Designing a minibinder for the open strand of an ArsR family regulator

I91 sits in the middle of this site. It is a greasy residue on a target strand, and the backbone around it is free to pair with a strand from a partner. The target is an ArsR family transcriptional regulator from Natrialbaceae, and the family is best known for DNA-binding proteins that switch genes on and off, often in response to metals. Around I91, the residues I89 and L93 continue the strand, and the acids E88, D92 and E95 lie close by. Target helices add V18, D22 and the positively charged R27.

Target sequence: MPVEFPPSEDDADLERVVTVLDDAACRKILSTLEEPMSANEIAAAAELPLSTTYKKLDLLSEASLVRETAAIRPDRHRTSRYVADFTEIAIDLDEERTLQVSIDRSNSRKTDIWAEIAADFSQ

The binder is a 63-residue minibinder with two strands, a loop rich in aspartate, and a helix (helix 1).

Starting design: PLFNFRLRRDRAAGALIATATFRRDDDDDDDDDDDNARMLARLLRAIRNIAAEGLAVTVTFSQ

Predicted complex (target, then binder):
């Protein structure tokens, strides 16, 4: 691996967050992700090429706004699903003209896990 | 804060809700950090595009 000690993906990163918010395809993907979706489902709903969709999902994951779900399916081929991993993004310009970013994830991971479990039972 | 932006997921409506509030400031200090100014310009462009794309956006100006 070329990087031994990267910043944690859990940390909010102002540049990465602004980059994806400034990207039209990233904004479209975020608007589409109301529930766990595969890359193919996202590409179809956002009307993006699949290759573009993967690239933008990587950017969104690096910004800590999207994550892959853990699939607990012992007897079948795993298909990655993606979920929005935030409840609120907050960016403030303080009186010293410094931008501050924070990401609130209250209950977002718990709710997504239940949705994935329910989808598994429907097979 | 001189400016705040919030992007919230409304899970009941299945939509993103964006709000931006700008405070009018008579103290126009020219000594902006280049990195902060560039990042703010990118964010403001993103907010403008979000509003133009018809996503659920509320923009408010306050004194």
């Amino acid at each position: 691996m070329p990087v031994e000690f990267p910043p944690s993906e859990d940390d909010a990163d102002l540049e990465r967050v602004v980059t994806v918010l400034d990207d039209a395809a990233c904004r479209k993907i975020l608007s589409t992700l109301e529930e766990p979706m595969s890359a193919n489902e996202i590409a179809a709903a956002a009307e993006l090429p699949l290759s573009t969709t993967y690239k933008k999902l990587d950017l969104l994951s690096e910004a800590s706004l999207v994550r892959e779900t853990a699939a607990i399916r012992p007897d079948r081929h795993r298909t990655s699903r993606y979920v929005a991993d935030f409840t609120e993004i907050a960016i403030d310009l303080d009186e010293e003209r410094t931008l501050q970013v924070s990401i609130d994830r209250s209950n977002s991971r718990k709710t997504d896990i239940w949705a994935e479990i329910a989808a598994d039972f429907s097979q | 804060p001189l400016f705040n932006f919030r992007l919230r997921r409304d899970r009941a409506a299945g939509a993103l809700i964006a709000t931006a509030t700008f405070r009018r400031d008579d103290d126009d200090d020219d000594d902006d950090d280049d990195d902060n100014a560039r990042m703010l310009a990118r964010l403001l462009r993103a907010i403008r595009n979000i509003a133009a794309e018809g996503l659920a956006v509320t923009v408010t100006f306050s004194q």

In the starting design, binder residues F3, F5 and L7 pair backbone to backbone with the target's L93, I91 and I89, so the binder adds a strand beside the target's own. Helix 1 lies across the target's helices and also reaches I91 through L43. Structures and outcomes here are all computed: a structure prediction model's view of the interface, not a laboratory measurement, decides each result. The parent sequence is always the best design so far, beginning with the starting design, and every variant is compared with it.

What does E53->P do to the starting design? The binder's E53 sits on helix 1 and forms a salt bridge with the target's R27.

Result: the variant is predicted to bind worse, so the parent sequence stays as it is. P53 has no steady contact with the target. Elsewhere, the binder's R9 gains a hydrogen bond to the backbone of the target's L33, and R42 packs against T19. The likely reason for the loss is that R27 no longer has a negative partner.

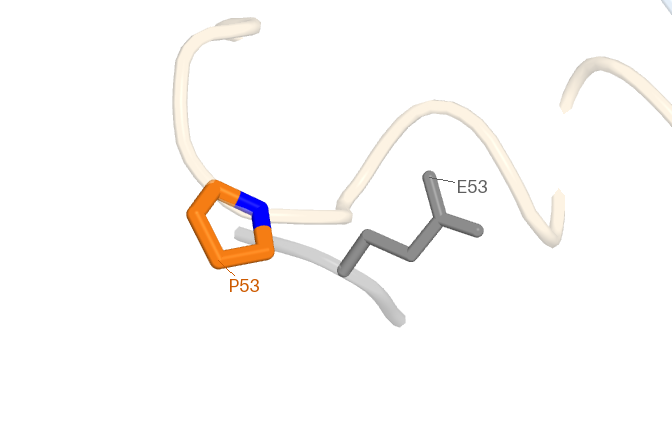
Close-up of E53->P, with the old binder laid onto the new pose, the old side chain gray and the new one orange; target residues are blue in these views, but none is close enough to be drawn. Throughout, dashed lines are the polar contacts of just the one model drawn; the text follows the consensus of the predictions, so the two can differ.

What if the binder's L55 is shortened by one carbon, L55->V? This residue lies in a loop after helix 1 and only grazes the target's S31.

Result: the edit is computed to be favorable, and V55 joins the parent sequence. The contacts do not explain why. V55 has no steady contact with the target, and the binder's L16 stops packing on S31. The benefit may come from within the binder, but nothing here shows that.

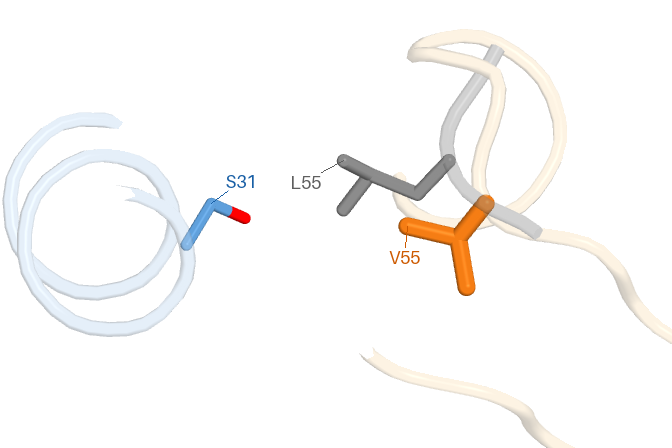
Close-up of L55->V, with the target's S31.

How does the new parent sequence respond to two helix 1 edits made together, L43->V and E53->R? L43 packs on the target's I91, while E53 holds its salt bridge with R27.

Result: this pair is predicted to weaken binding by a large margin, and neither edit is kept. V43 still packs on I91 and adds V18, and the binder's R42 gains a salt bridge with E15. R53 has no steady contact, and L2 no longer packs on R97. A positive residue facing the positive R27 is a likely problem, though this variant alone cannot divide the blame.

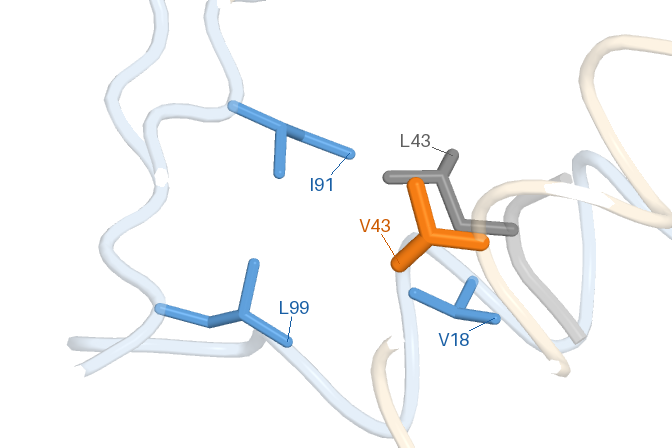
Close-up of L43->V, with target residues V18, I91 and L99.

What happens when two positions on strand 1 change at once, F5->I and R9->F? F5 pairs with the backbone of the target's I91 and packs on its side chain. R9 packs on A84 and F86, and it bonds with the backbone at F86 and T87.

Result: predicted affinity is far lower, and the parent sequence is unchanged. The model does not settle on a reliable placement for I5 or F9, so new contacts cannot be read with confidence. The edits came together, so the damage cannot be assigned to either one.

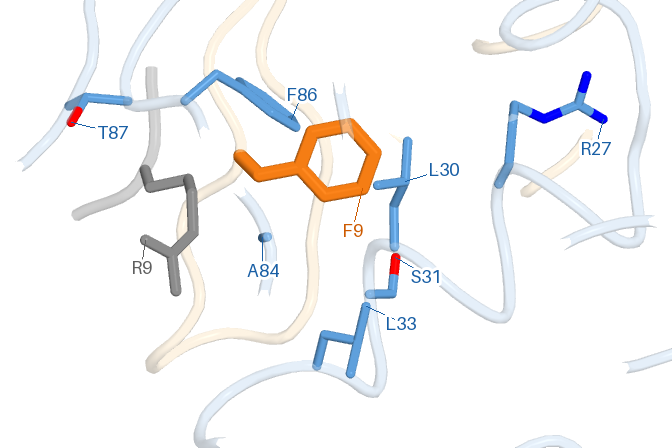
Close-up of R9->F, with target residues R27, L30, S31, L33, A84, F86 and T87.

Can an aromatic ring take over at the helix 1 position near R27, through E53->Y? In the parent sequence, E53 still makes its salt bridge with that arginine.

Result: the variant is predicted to bind far worse, and E53 stays. Y53 packs on the target's K28 instead, and the salt bridge with R27 is gone. The likely reason is again charge, since tyrosine is neutral and cannot replace glutamate's negative charge.

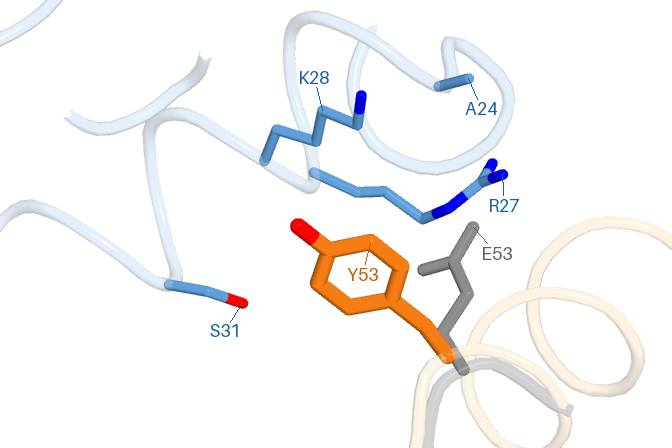
Close-up of E53->Y, with target residues A24, R27, K28 and S31.

What follows from putting two acids on strand 1, N4->D and R6->E? N4 only skims the target's I91 and D92. R6 packs on E88 and A90 and forms salt bridges with E88 and D92.

Result: the pair is computed to be strongly unfavorable, and neither edit is carried forward. D4 packs on D92, and E6 lies against E88 with the same charge. The binder's R42 picks up a salt bridge with D22, while L2 loses its packing on R97. Repulsion between acids is the likely cause, but the two edits cannot be separated.

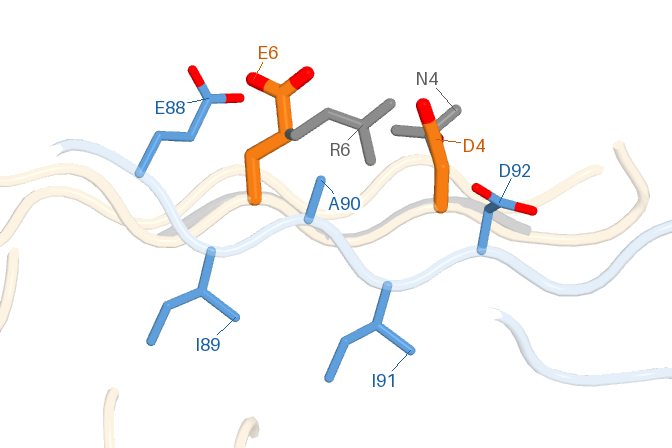
Close-up of R6->E and N4->D, with target residues E88, I89, A90, I91 and D92.

How does the design take two trimmed side chains on strand 1, L2->A and R6->Q? L2 pairs with the backbone of the target's L93 and packs on L93, E95 and R97. R6 has its salt bridges with E88 and D92.

Result: binding is predicted to be weaker, and the parent sequence holds. A2 keeps the backbone bond and some packing on L93, but loses E95 and R97. Q6 forms a hydrogen bond with E88 without the charge, and the binder's N4 gains one with D92. The loss probably reflects reduced packing, reduced charge or both, and this variant cannot say which.

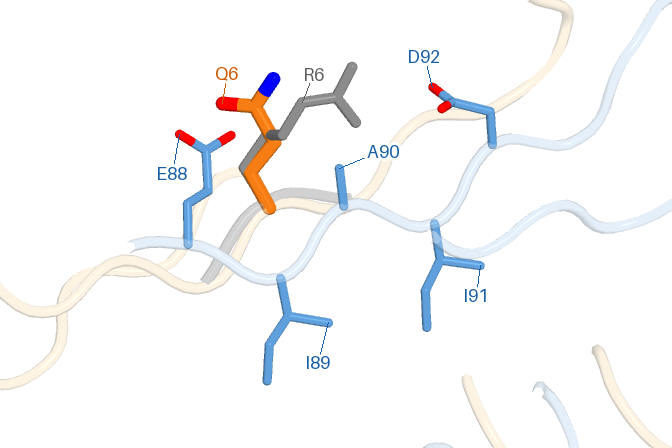
Close-up of R6->Q, with target residues E88, I89, A90, I91 and D92.

What if two arginines give way to small polar residues, R6->S on strand 1 and R42->N on helix 1? R6 pairs with the acids E88 and D92, and R42 packs on the target's V18 and hydrogen bonds with T19.

Result: predicted affinity is lower, so both arginines remain. S6 keeps a hydrogen bond with E88, while N42 comes only marginally close to V18 and D22. The binder's N4 gains a hydrogen bond with D92, and L16 packs on S31. Shorter, uncharged side chains reach less of the target, which may be the reason, but the share of each edit is unknown.

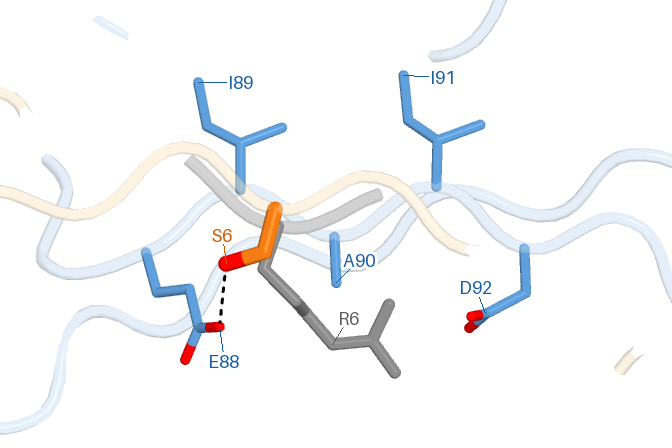
Close-up of R6->S, with target residues E88, I89, A90, I91 and D92.

Does a slightly longer acid change anything in the aspartate-rich loop, through D28->E? D28 packs on the target's R97 and forms a salt bridge with it.

Result: predicted binding is about the same, so the edit is not adopted. E28 has no steady contact with the target. The charge is kept but the contact is not, which suggests that the design does not lean heavily on this one salt bridge.

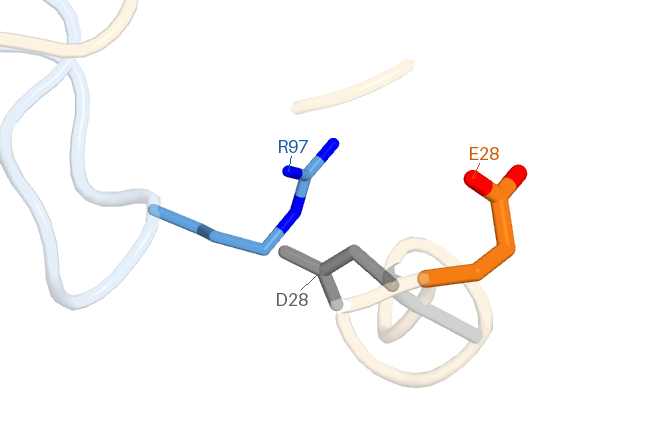
Close-up of D28->E, with the target's R97.

What does a larger aromatic ring do at the center of strand 1, with F5->W? F5 pairs with the backbone of the target's I91 and packs on its side chain.

Result: the variant is predicted to bind worse, and F5 stays. On paper the contacts look fuller. W5 keeps the backbone pairing and the packing on I91 and adds L21, while the binder's E53 now packs on R27. The contacts therefore do not account for the loss, although tryptophan's extra bulk may be hard to fit here.

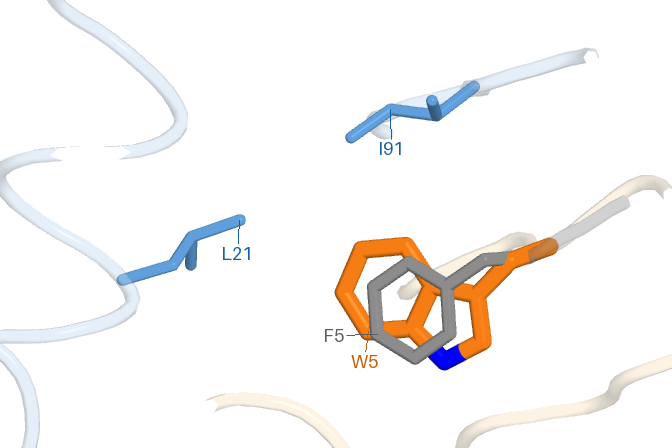
Close-up of F5->W, with target residues L21 and I91.

What if the leucine on helix 1 that faces I91 is swapped for its isomer, L43->I? L43 packs on that one target residue.

Result: the computed effect is roughly neutral, and the parent sequence keeps L43. I43 packs on V18, I91 and L99, and the binder's R42 gains a salt bridge with E15, but L40 loses its packing on L99. Isoleucine is as greasy as leucine, which probably explains why so little changes.

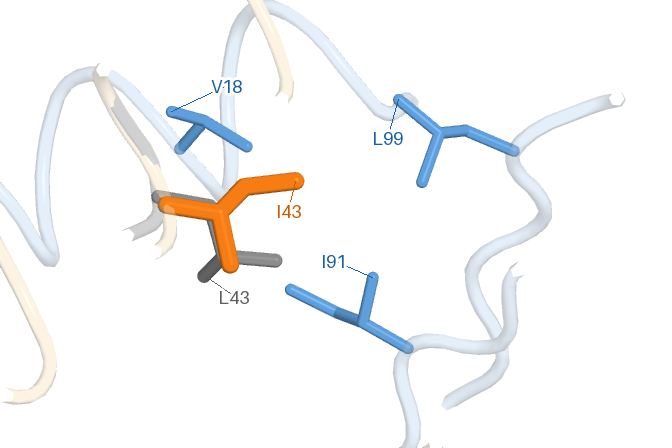
Close-up of L43->I, with target residues V18, I91 and L99.

And what does L43->V do when made alone? The parent residue is the same L43, packed on the target's I91.

Result: predicted affinity barely moves, and the edit is not taken up. V43 packs on V18 and I91, R42 again gains a salt bridge with E15, and L2 loses its packing on R97. A smaller greasy side chain seems to be enough here. This also sheds light on the earlier pair with E53->R: since L43->V is nearly neutral alone, most of that large loss probably traces to the arginine at 53.

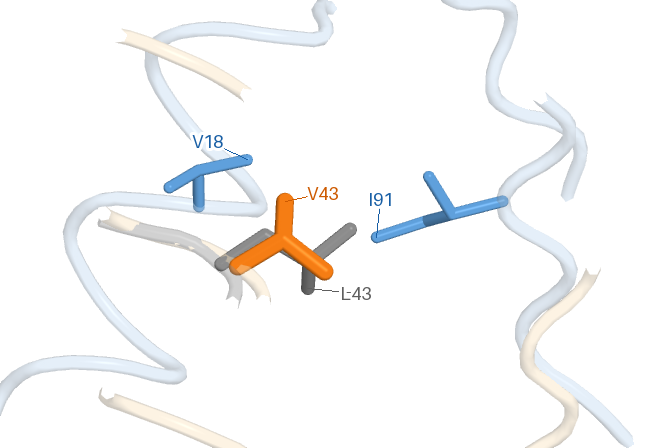
Close-up of L43->V, with target residues V18 and I91.

How does a polar residue fare near the start of strand 1, with L2->N? L2 pairs with the backbone of the target's L93 and packs on L93, E95 and R97.

Result: this edit is predicted to weaken binding, and L2 is retained. N2 only brushes L93, and the backbone hydrogen bond is lost along with the packing. Asparagine is polar and probably a poor match for the greasy side chain of L93.

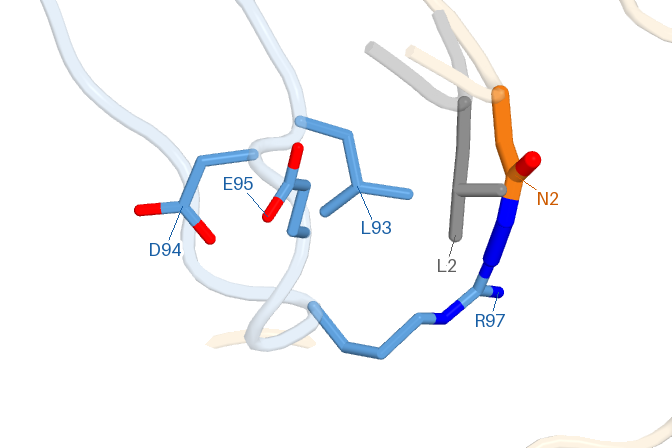
Close-up of L2->N, with target residues L93, D94, E95 and R97.

What if the neighboring phenylalanine becomes histidine, F3->H? F3 pairs with the backbone of the target's L93 and packs on its side chain.

Result: the variant is computed to be unfavorable, and the parent sequence does not change. H3 keeps the backbone bond but not the packing. The binder's L2 also loses its backbone bond with L93 and its packing on L93 and E95. N4 now packs on D92, and N36 bonds with the backbone of L99. Histidine is more polar than phenylalanine, which likely makes it a weaker partner for leucine.

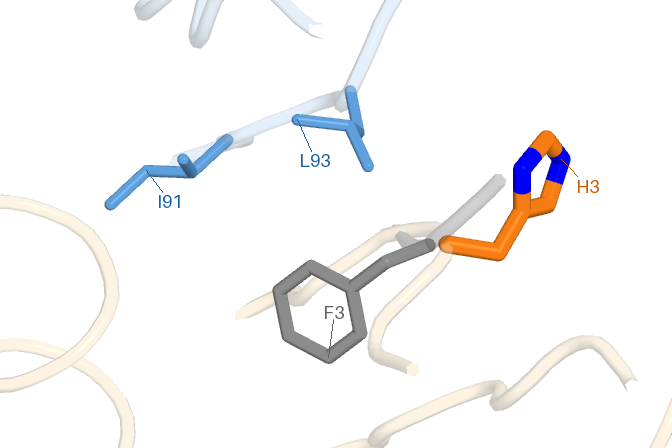
Close-up of F3->H, with target residues I91 and L93.

What does a greasy residue do at the start of helix 1, with N36->V? N36 forms a hydrogen bond to the backbone of the target's R97.

Result: the edit is predicted to strengthen binding, and V36 enters the parent sequence beside V55. The hydrogen bond is gone, and V36 packs on L99 instead. The binder's E53 now also packs on R27, while L2 stops packing on R97. The likely reason is that valine, being greasy, suits L99 better than asparagine does.

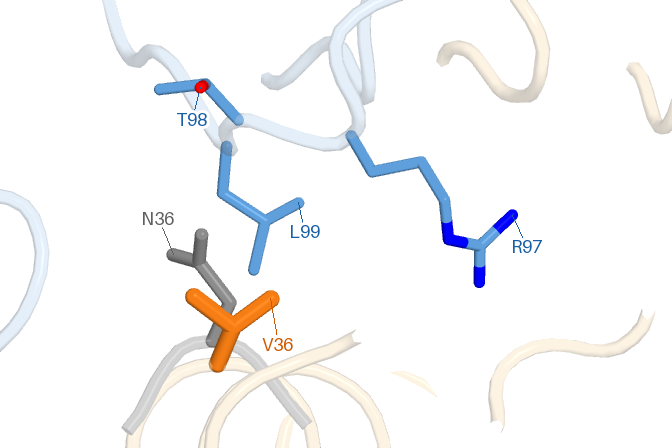
Close-up of N36->V, with target residues R97, T98 and L99.

What is left when R6 is cut back on its own, R6->A? In the updated parent sequence, R6 still packs on the target's E88 and A90 and forms salt bridges with E88 and D92.

Result: predicted binding is about the same, and R6 stays by default. A6 packs only on E88. Nearby, the binder's P1 packs on D92, N4 hydrogen bonds with D92 and L2 packs on R97, while F5 loses its packing on I91. The salt bridges appear to be worth little overall, perhaps because charged groups are also comfortable in water.

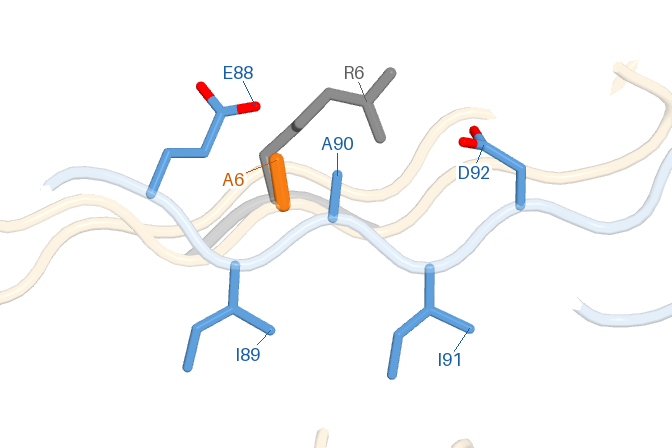
Close-up of R6->A, with target residues E88, I89, A90, I91 and D92.

How does the design respond to D29->E in the loop together with M39->H on helix 1? D29 is only marginally close to the target's R97, while M39 packs on L14, E15, V18 and L99.

Result: the pair makes no clear difference to predicted affinity, and neither edit is adopted. E29 sits much as D29 did. H39 keeps L14 and E15 but loses the greasy V18 and L99. Meanwhile the binder's D32 packs on R97, and R42 packs on T19 and forms a salt bridge with D22. These gains may offset the lost packing.

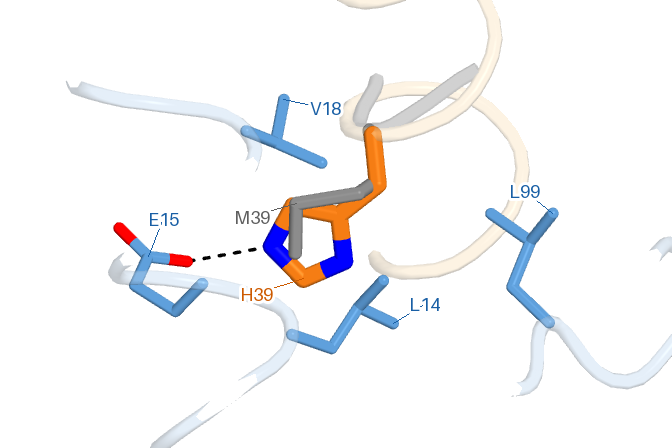
Close-up of M39->H, with target residues L14, E15, V18 and L99.

Can a greasy residue without a ring serve at position 3, with F3->L? F3 still pairs with the backbone of the target's L93 and packs on it.

Result: the variant is predicted to bind worse, and F3 is kept. L3 holds the backbone bond but loses the packing on L93. The binder's L2 drops its own backbone bond with L93 and its packing on L93 and D94, while N4 packs on D92. Leucine is greasy but smaller than phenylalanine, so it probably covers less of L93.

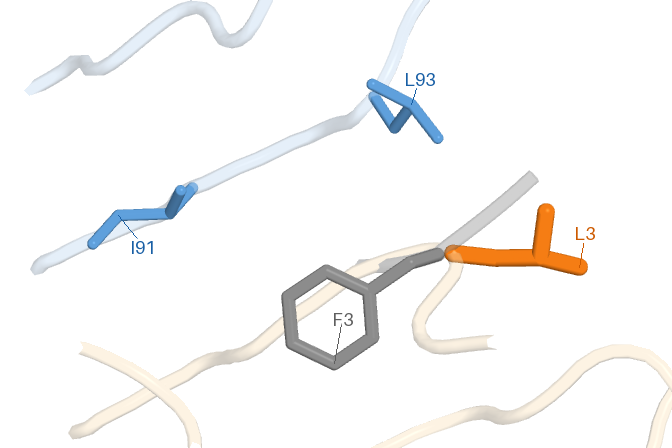
Close-up of F3->L, with target residues I91 and L93.

What do A15->R on strand 2 and D26->L in the loop do together? A15 is only loosely near the target's E34, and D26 has no steady contact.

Result: predicted affinity is higher, and both edits join the parent sequence. R15 remains only loosely near E34. The backbone of L26 forms a hydrogen bond to R97, and the binder's L2 packs on R97 as well. More contact with R97 may contribute, but the two edits were never tried apart, so neither can claim the gain.

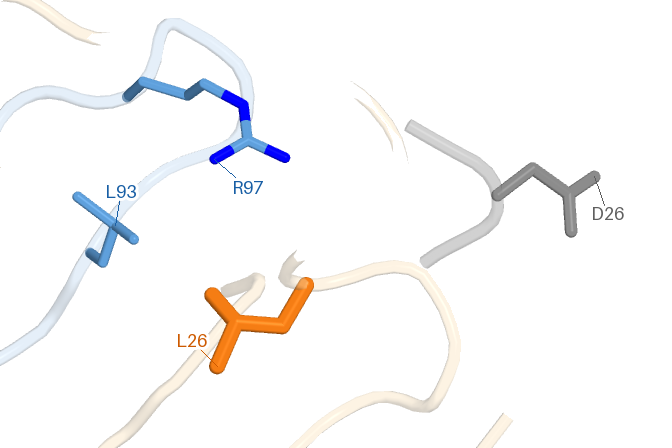
Close-up of D26->L, with the old binder laid onto the new pose and target residues L93 and R97.

That variant is the best design overall. It differs from the starting design by A15->R, D26->L, N36->V and L55->V, and it is predicted to bind far better.

Final design: PLFNFRLRRDRAAGRLIATATFRRDLDDDDDDDDDVARMLARLLRAIRNIAAEGVAVTVTFSQ

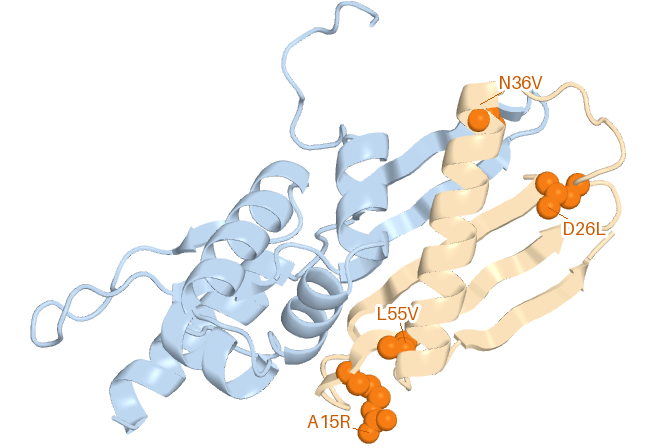
The whole final complex, with the target pale blue, the binder pale orange, and the side chains that differ from the start shown as orange spheres.

What does this target want from a binder? First, the predictions favor a strand that pairs with the target's I89, I91 and L93 and carries greasy side chains. Position 3 favors phenylalanine, since both histidine and leucine lose the packing on L93 and are predicted to bind worse. Position 5 also favors phenylalanine: tryptophan is worse, and isoleucine fares badly, though only in a pair with R9->F. Position 2 favors leucine over asparagine, and alanine there looks poor only alongside a second edit.

Second, helix 1 needs a negative charge at position 53 to face R27. Proline and tyrosine are each predicted to weaken binding, and arginine is the likely culprit in its pair. Position 43 needs something greasy, but leucine, isoleucine and valine serve about equally well. Position 36 favors valine against L99 over asparagine and its hydrogen bond.

Third, charge matters unevenly. The target's acids make extra acids on strand 1 a risk, as the N4->D and R6->E pair suggests. Yet R6 can become alanine with little predicted change, so a visible salt bridge is not proof of an important one. D28 teaches the same lesson at R97. R42 and R45 sit beside the target's E15 and D22 in the final design, but R42 was edited only in a pair and R45 not at all, so their worth remains open.

Finally, L55->V helps without any contact to explain it, and the gain from A15->R with D26->L cannot be divided. The predictions favor keeping all three, while leaving the reasons unsettled.